Engineer: The site on prefoldin subunit beta is a helical surface where a few nonpolar side chains lie among many polar and charged ones. How does a nanobody grip that without burying polar groups it cannot satisfy?

The target sequence is: MMQSDIQSIQRIAQDLNNIRGQLQTTRSQVGEITTTLELLDEQPDDNAVFRAVGPLLLEVGDRSKLKDTLNGTLEALKDHSSKLEDLEQQLLNEYERLSAQIES

The starting nanobody is: QVQLQESGGGLVQPGGSLRLSCAASGSTSGIQIMGWYRQDPGKGRELVALIFSIGYTLYAGSVKGRFTISRDNAKNTVYLEMSSLKPEDTAVYYCNAETWRGKRRGKEFWGQGTQVTVSS

A model of the two together, with the target as the first chain:
């Protein structure tokens, strides 16, 4: 195969690696927020809830607002993950197509 | 309505550093995500970095380890600290903000862009 096809495959492989790294981070963050929301739901309503701000623990004054913020973040991360998954599939299809051309 | 004002772009030598700022004004209470995208001529906008209201960050692989996104909640301002700049970082950098109401996606807002040029 020509040099330009090899460079294209190398570029696609780099992009795939980048996308997969972002997916790993995003999926970890989704898991973390999901667990946080579960634990928040398990706290009795009259228990104080705190968040860390540097060296301080600050009491959360409005648990409903905190829950809304966490849910918004969770859905935003899931939305971003879906876009990354679509891009990953497009790149993988192209990588496999070009690789098959070289090997044939 | 949200207005985004970028600043801090300019010309810098390879290996140099820049700090971009994006100040948000207007109806900012629903902003859950702010971030930076960049655009080369003839291409679409590429994600550079995101910061979520709870402090999570996400970076493009090409800038990870060199760029740092941060947020000053009191000023409704997001920063991008760029170090070890390379010619391939040359682009127009756009600030972006997304609003969310609980699980529902709201609106997306963009700044006007600031030019970053990395050249000898």
């Amino acid at each position: 195969m020509m040099q330009s096809d090899i460079q294209s495959i190398q570029r696609i492989a780099q992009d795939l690696n980048n996308i997969r790294g972002q997916l790993q981070t995003t999926r970890s963050q989704v898991g973390e927020i999901t667990t946080t929301l579960e634990l928040l739901d398990e706290q009795p309503d009259d228990n104080a809830v705190f968040r860390a701000v540097g060296p301080l623990l600050l009491e959360v004054g409005d648990r409903s607002k905190l829950k809304d913020t966490l849910n918004g973040t969770l859905e935003a991360l899931k939305d971003h993950s879906s876009k990354l998954e679509d891009l990953e599939q497009q790149l993988l299809n192209e990588y496999e197509r070009l690789s098959a051309q070289i090997e044939s | 309505q949200v207005q985004l004002q970028e600043s801090g772009g300019g010309l810098v030598q390879p290996g140099g550093s820049l700090r971009l700022s994006c100040a948000a004004s207007g109806s900012t209470s629903g902003i859950q995500i702010m971030g930076w995208y960049r655009q080369d001529p003839g291409k679409g906008r590429e994600l550079v970095a995101l910061i979520f209201s709870i402090g999570y960050t996400l970076y493009a692989g090409s800038v990870k380890g060199r760029f740092t996104i941060s947020r000053d909640n009191a000023k409704n301002t997001v920063y991008l600290e760029m170090s070890s700049l390379k010619p391939e970082d040359t682009a127009v950098y756009y600030c972006n903000a997304e609003t969310w109401r609980g699980k529902r996606r709201g609106k997306e807002f963009w700044g006007q862009g600031t030019q970053v040029t990395v050249s000898s």

Analyst: Nothing here has been made or tested; structures and binding effects alike are predictions. Numbering runs sequentially along each chain, with no antibody scheme. Every edit is to the binder, and each design is compared with the template, the best design so far.

Engineer: Take S to N at position 53 with Y to L at position 59, both in CDR2. S53 grazes target T69 and T73, and Y59 grazes target Q22.

Analyst: Predicted affinity falls. N53 makes a hydrogen bond to target T73 and L59 still brushes Q22, but the binder's G61 loses its backbone hydrogen bond to target N18. That loss may outweigh the gain, though neither edit can be blamed alone.

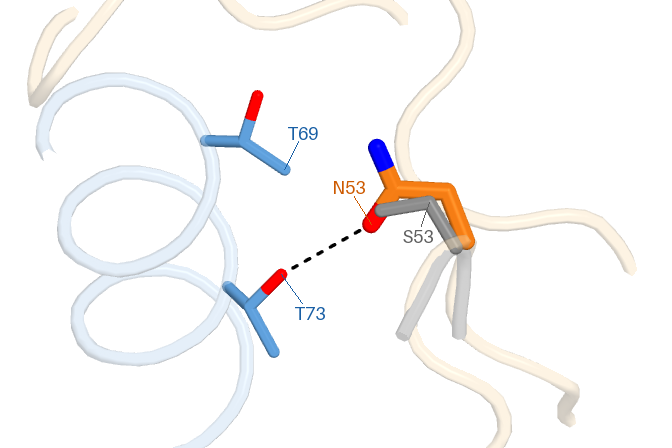
S to N at position 53 near target T69 and T73, with the old side chain gray, the new one orange and target residues blue. Throughout, dashed lines are the polar contacts of just the one model drawn; a bond that most other predictions lack is treated as absent in the text.

Engineer: What about K to R at position 103, in CDR3? The lysine lies against target N71 and E75.

Analyst: Predicted binding is essentially unchanged, so the template stays. Arginine keeps that packing and adds a hydrogen bond to N71. An exposed hydrogen bond competes with water, which may be why it earns so little.

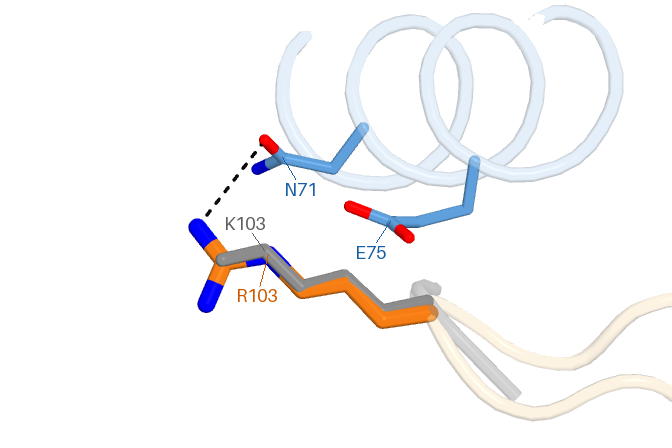
K to R at position 103, with target N71 and E75.

Engineer: In CDR2, L50 rests on target H80, and F52 on target T73, A76 and L77. Suppose we combine L to F at position 50 and F to Q at position 52.

Analyst: The design ranks far lower. The model finds no pose it trusts, so there are no new contacts to read. Glutamine may suit that largely nonpolar patch poorly, or the ring at 50 may crowd its neighbours.

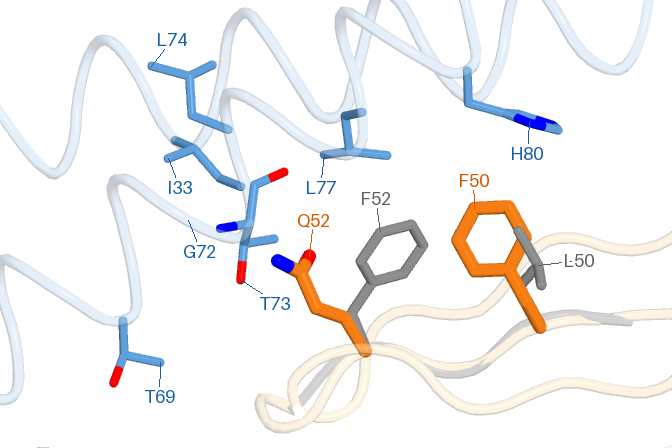
L to F at position 50 and F to Q at position 52, overlaid on the template's pose near target T73, L77 and H80.

Engineer: And L to G at position 50 with L to K at position 58? Both leucines touch target H80, and L58 also meets target T25.

Analyst: That is much less likely to bind, by the model, and its placement is uncertain. Glycine removes a side chain while lysine brings in a charge, so the pair plausibly strips away the nonpolar cover around H80.

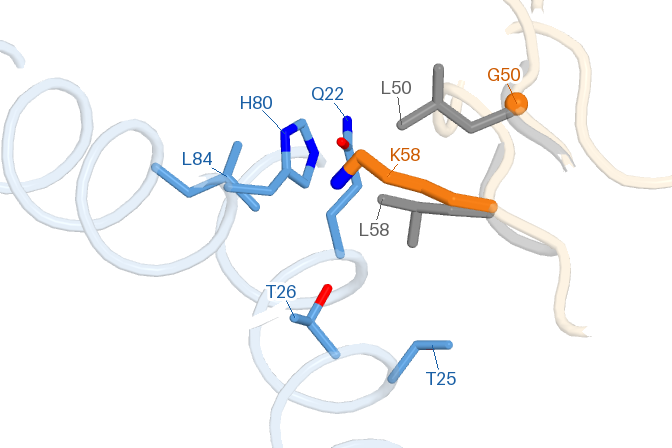
L to G at position 50 and L to K at position 58, overlaid on the template's pose near target Q22, T25 and H80.

Engineer: CDR2's I54 packs against target I33, L70 and T73. How does I to L at position 54 fare?

Analyst: Predicted affinity rises, and this becomes the template. L54 sits against target T69 and L70. Leucine is just as nonpolar but branches farther from the backbone, so the gain probably comes from shape.

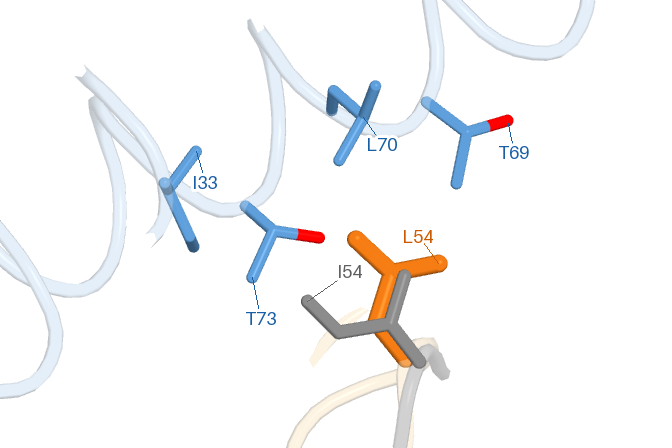
I to L at position 54, with target I33, T69, L70 and T73.

Engineer: Consider F to I at position 52 and K to H at position 103. F52 now covers target A76 and L77, while K103 lies along target N71 and E75.

Analyst: The modelled interaction gets far weaker, with no reliable pose. Isoleucine lacks the ring's broad face, and histidine is shorter than lysine and mostly uncharged. Either could be responsible.

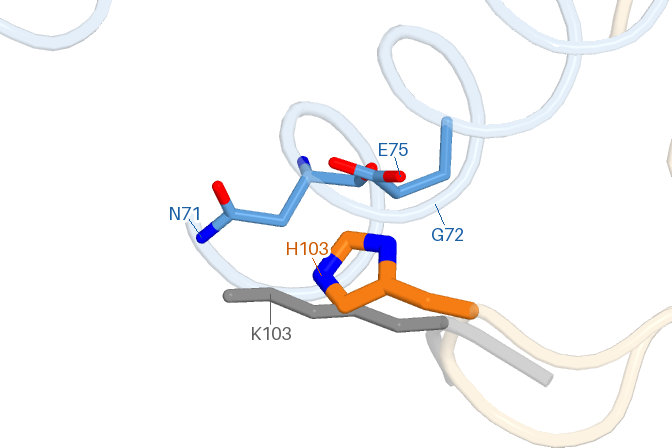
K to H at position 103, overlaid on the template's pose near target N71, G72 and E75.

Engineer: The binder's I33, in CDR1, touches target A76. Its Y56, in CDR2, packs on target Q29, E32, I33 and T73, with a hydrogen bond to E32. What follows from I to M at position 33 and Y to W at position 56?

Analyst: Predicted binding is greatly reduced, and the nanobody docks differently. M33 meets target H80, while W56 lies among target R11, I12, D15, L87 and L91 and hydrogen-bonds to D15. Tryptophan may not fit where tyrosine sat, though methionine could contribute. Contacts in a different pose need not mean a better fit.

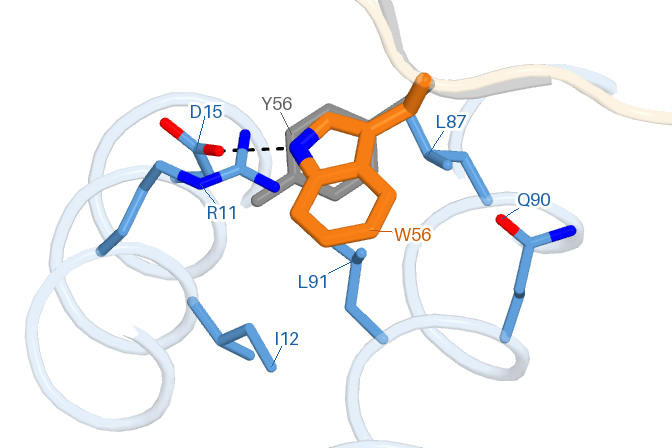
Y to W at position 56, with the earlier binder overlaid on this design's pose near target R11, I12, D15, L87 and L91.

Engineer: What does L to N at position 50 do alone, given leucine's contact with target H80?

Analyst: It ranks lower. Asparagine hardly reaches H80. This isolates the position and suggests that leucine's nonpolar bulk against the histidine ring is useful.

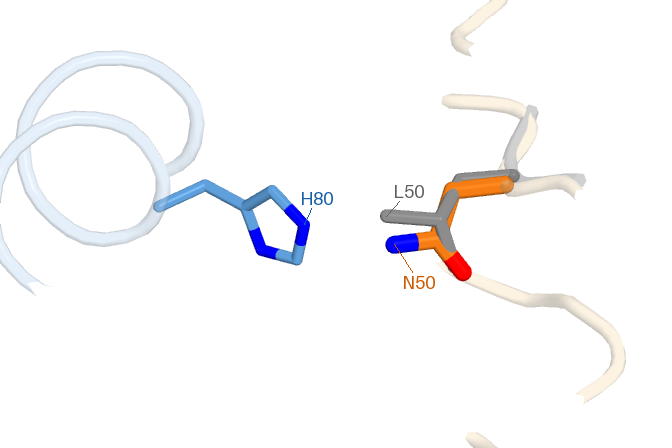
L to N at position 50, with target H80.

Engineer: Take I to Y at position 33 with S to Y at position 53. The isoleucine contacts target A76, and the serine only skims target T69 and T73.

Analyst: Predicted affinity drops. Y53 packs on target T69, and the binder's Q32 gains packing on target G72 and a hydrogen bond to the backbone of T73. Y33, however, has no stable contact. Losing the fit against A76 may cost more than those additions return.

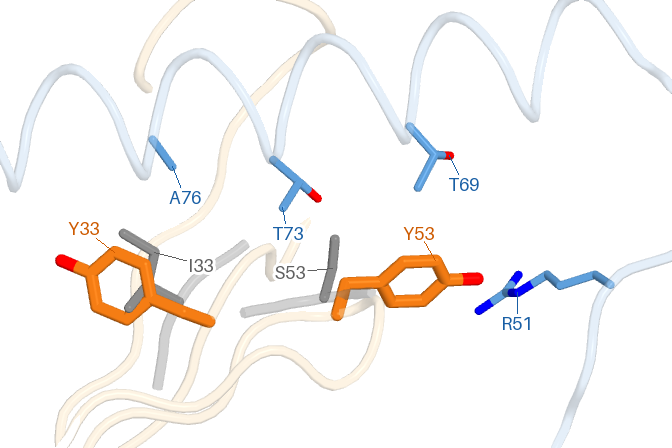
I to Y at position 33 and S to Y at position 53, with target R51, T69, T73 and A76.

Engineer: CDR3's R105 forms a salt bridge with target D79, close to the like charge of target K83. What if R to Y at position 105 joins L to F at position 50, where leucine meets target H80?

Analyst: The design ranks much lower and adopts another pose. F50 moves onto target K83, and Y105 only brushes target Q22 and Q29. The salt bridge may help fix the orientation, but the larger residue at 50 could also displace the binder.

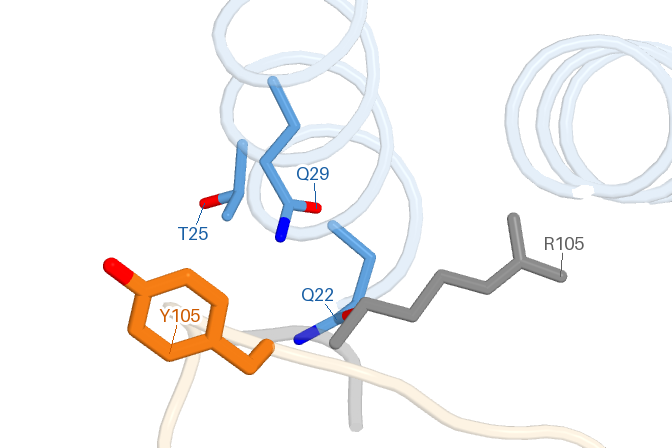
R to Y at position 105, with the earlier binder overlaid on this design's pose near target Q22, T25 and Q29.

Engineer: How about S to L at position 53 with K to R at position 103? The serine grazes target T69 and T73, and the lysine rests on target N71 and E75.

Analyst: Predicted binding is improved, and both edits join L54 in the template. The edited residues keep much the same contacts, while the binder's Q32 gains packing on target A76. Arginine alone made no difference on the earlier template, which points tentatively to leucine or the combination. The contacts do little to explain the gain.

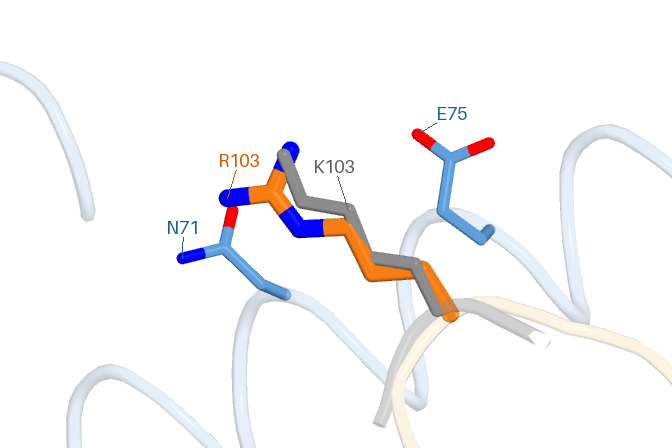
K to R at position 103, shown beside target N71 and E75.

Engineer: R103 lies on target N71 and E75, and R105 pairs with target D79. What happens with R to V at position 103 and R to T at position 105?

Analyst: Predicted affinity falls steeply, and no dependable pose emerges. Short, uncharged residues replace long, positive ones beside acidic target residues, so both reach and charge attraction are probably lost.

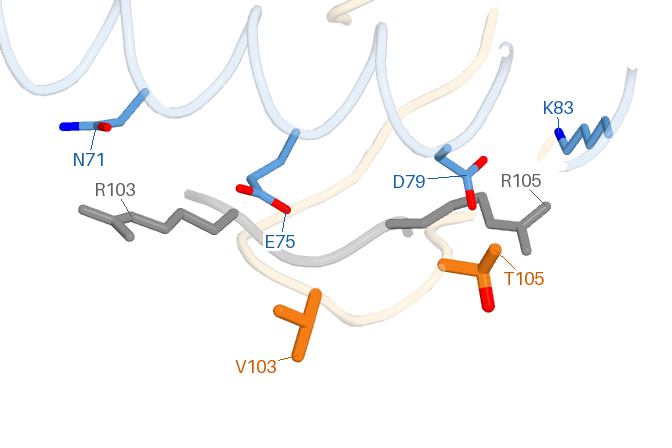
R to V at position 103 and R to T at position 105, overlaid on the template's pose near target N71, E75, D79 and K83.

Engineer: In this template L58 packs on target Q22 and T25. What about L to N at position 58?

Analyst: It ranks about level, and leucine stays. N58 packs on target Q22 and hydrogen-bonds to its backbone and to T26. The binder's K43 also comes near target R11, a like charge. Polar contacts seem able to stand in for leucine's packing here, without a net gain.

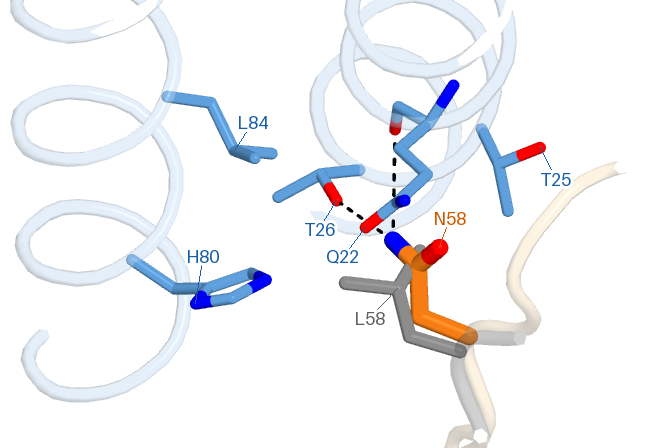
L to N at position 58, with target Q22, T25, T26, H80 and L84.

Engineer: CDR1's Q32 hydrogen-bonds to target T73 and packs on T73 and A76. Suppose Q to N at position 32 comes with R to T at position 105, the partner of target D79.

Analyst: By the model, that is far less likely to bind. Neither new residue holds a contact. The binder's Y56 also leaves target L77, and its R103 leaves target N71 and E75. Shortening both side chains seems to loosen the wider interface, though their shares cannot be separated.

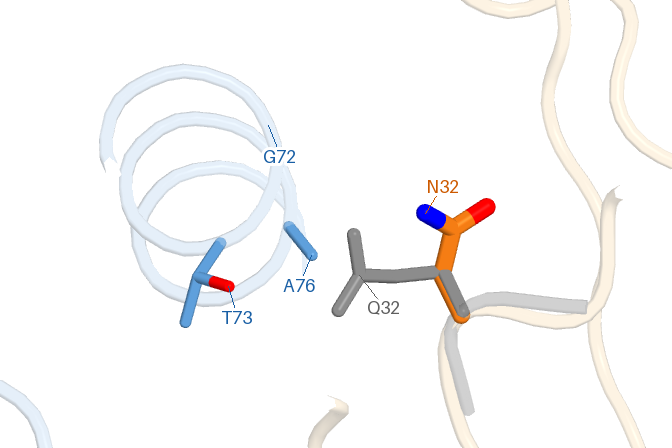
Q to N at position 32, with target G72, T73 and A76.

Engineer: And Q to Y at position 32 with R to I at position 103? The glutamine sits on target T73 and A76, the arginine on target N71 and E75.

Analyst: The modelled interaction gets weaker. Y32 packs on target G72 instead, without the hydrogen bond to T73. I103 still touches N71 and E75 but offers the glutamate no positive charge. Either loss could account for the result.

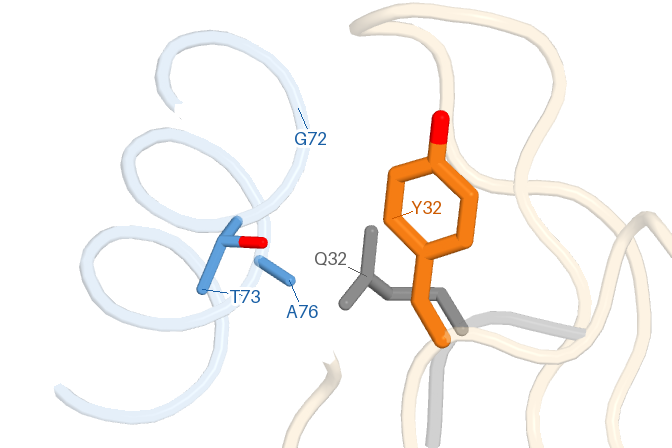
Q to Y at position 32, with target G72, T73 and A76.

Engineer: CDR3's G102 makes only glancing contact with target G72 in this template. Does G to S at position 102 matter?

Analyst: Predicted affinity holds about steady, so glycine is kept. Serine makes the same faint contact, suggesting room for a small side chain but little for it to grip.

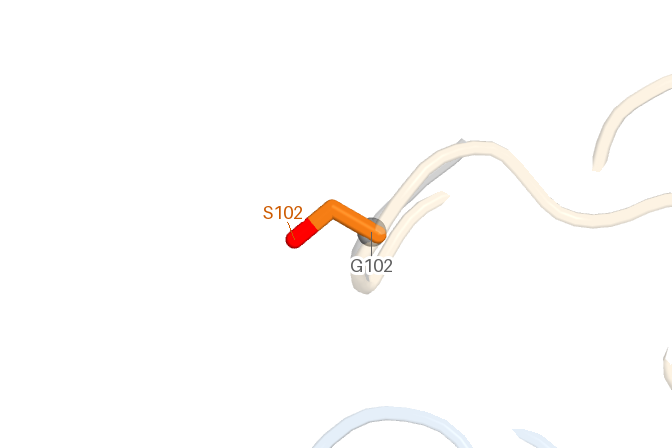
G to S at position 102, with no target residue close enough to draw.

Engineer: Neither S29 in CDR1 nor R104 in CDR3 has a lasting target contact. What comes of S to D at position 29 and R to E at position 104?

Analyst: Predicted binding is about unchanged, and the template stands. Neither acid engages the target. These positions probably face solvent, where even a charge reversal has little effect.

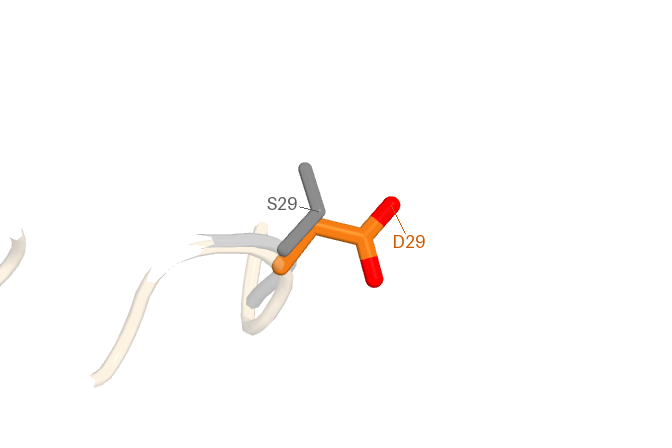
S to D at position 29, with no target residue near enough to show.

Engineer: What about L to Y at position 58, where leucine lies against target Q22 and T25?

Analyst: The design ranks lower. Y58 reaches target Q22, H80 and L84. The binder's Y59 and R103 gain hydrogen bonds to target Q22 and N71 respectively, and its Q32 moves from target A76 to G72. But binder Y56 loses its packing on target E32, and binder T57 its backbone hydrogen bond to target Q29. The bulky ring seems to nudge CDR2 out of place.

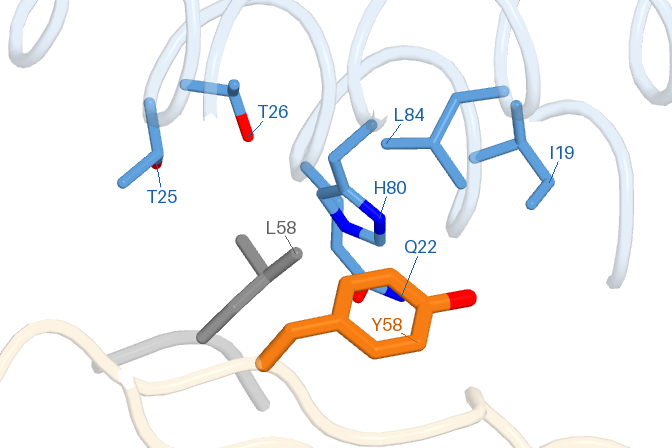
L to Y at position 58, with target Q22, T25, T26, H80 and L84.

Engineer: Which design comes out best overall?

Analyst: The one carrying S to L at position 53, I to L at position 54 and K to R at position 103. It ranks far higher than the start, and its predicted interface is confident.

Its sequence is: QVQLQESGGGLVQPGGSLRLSCAASGSTSGIQIMGWYRQDPGKGRELVALIFLLGYTLYAGSVKGRFTISRDNAKNTVYLEMSSLKPEDTAVYYCNAETWRGRRRGKEFWGQGTQVTVSS

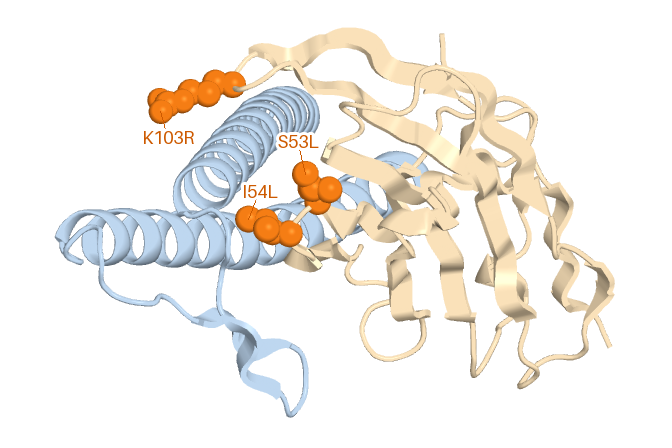
The final complex, with the target pale blue, the binder pale orange and the side chains that differ from the start as orange spheres.

Engineer: So what does this target want from a binder?

Analyst: The predictions favor a close-fitting, largely nonpolar CDR2: L50 on target H80, F52 on target A76, L77 and H80, L54 on target T69, L70 and T73, and Y56 across target Q29, E32, I33, T73 and L77. Binder positions 57 and 61 add backbone hydrogen bonds to target Q29 and N18. Position 58 accepts leucine or asparagine, while leucine at 53 has support only as part of a pair.

In CDR1, they favor glutamine at 32 for target T73 and isoleucine at 33 for target A76. In CDR3, they favor long positive side chains: lysine or arginine at 103 beside target E75, and arginine at 105 for target D79. Binder W100 packs on target E75, A76 and D79, and binder E98 pairs with target K83, though neither is probed by an edit.

The clearest things to avoid are asparagine at 50 and tyrosine at 58. Replacing binder Q32, I33, F52, Y56 or R105 also looks risky, but that evidence comes from paired edits. Positions 29, 102 and 104 appear tolerant. Throughout, the predictions favor side chains that fit the existing pose over ones that add contacts by disturbing it.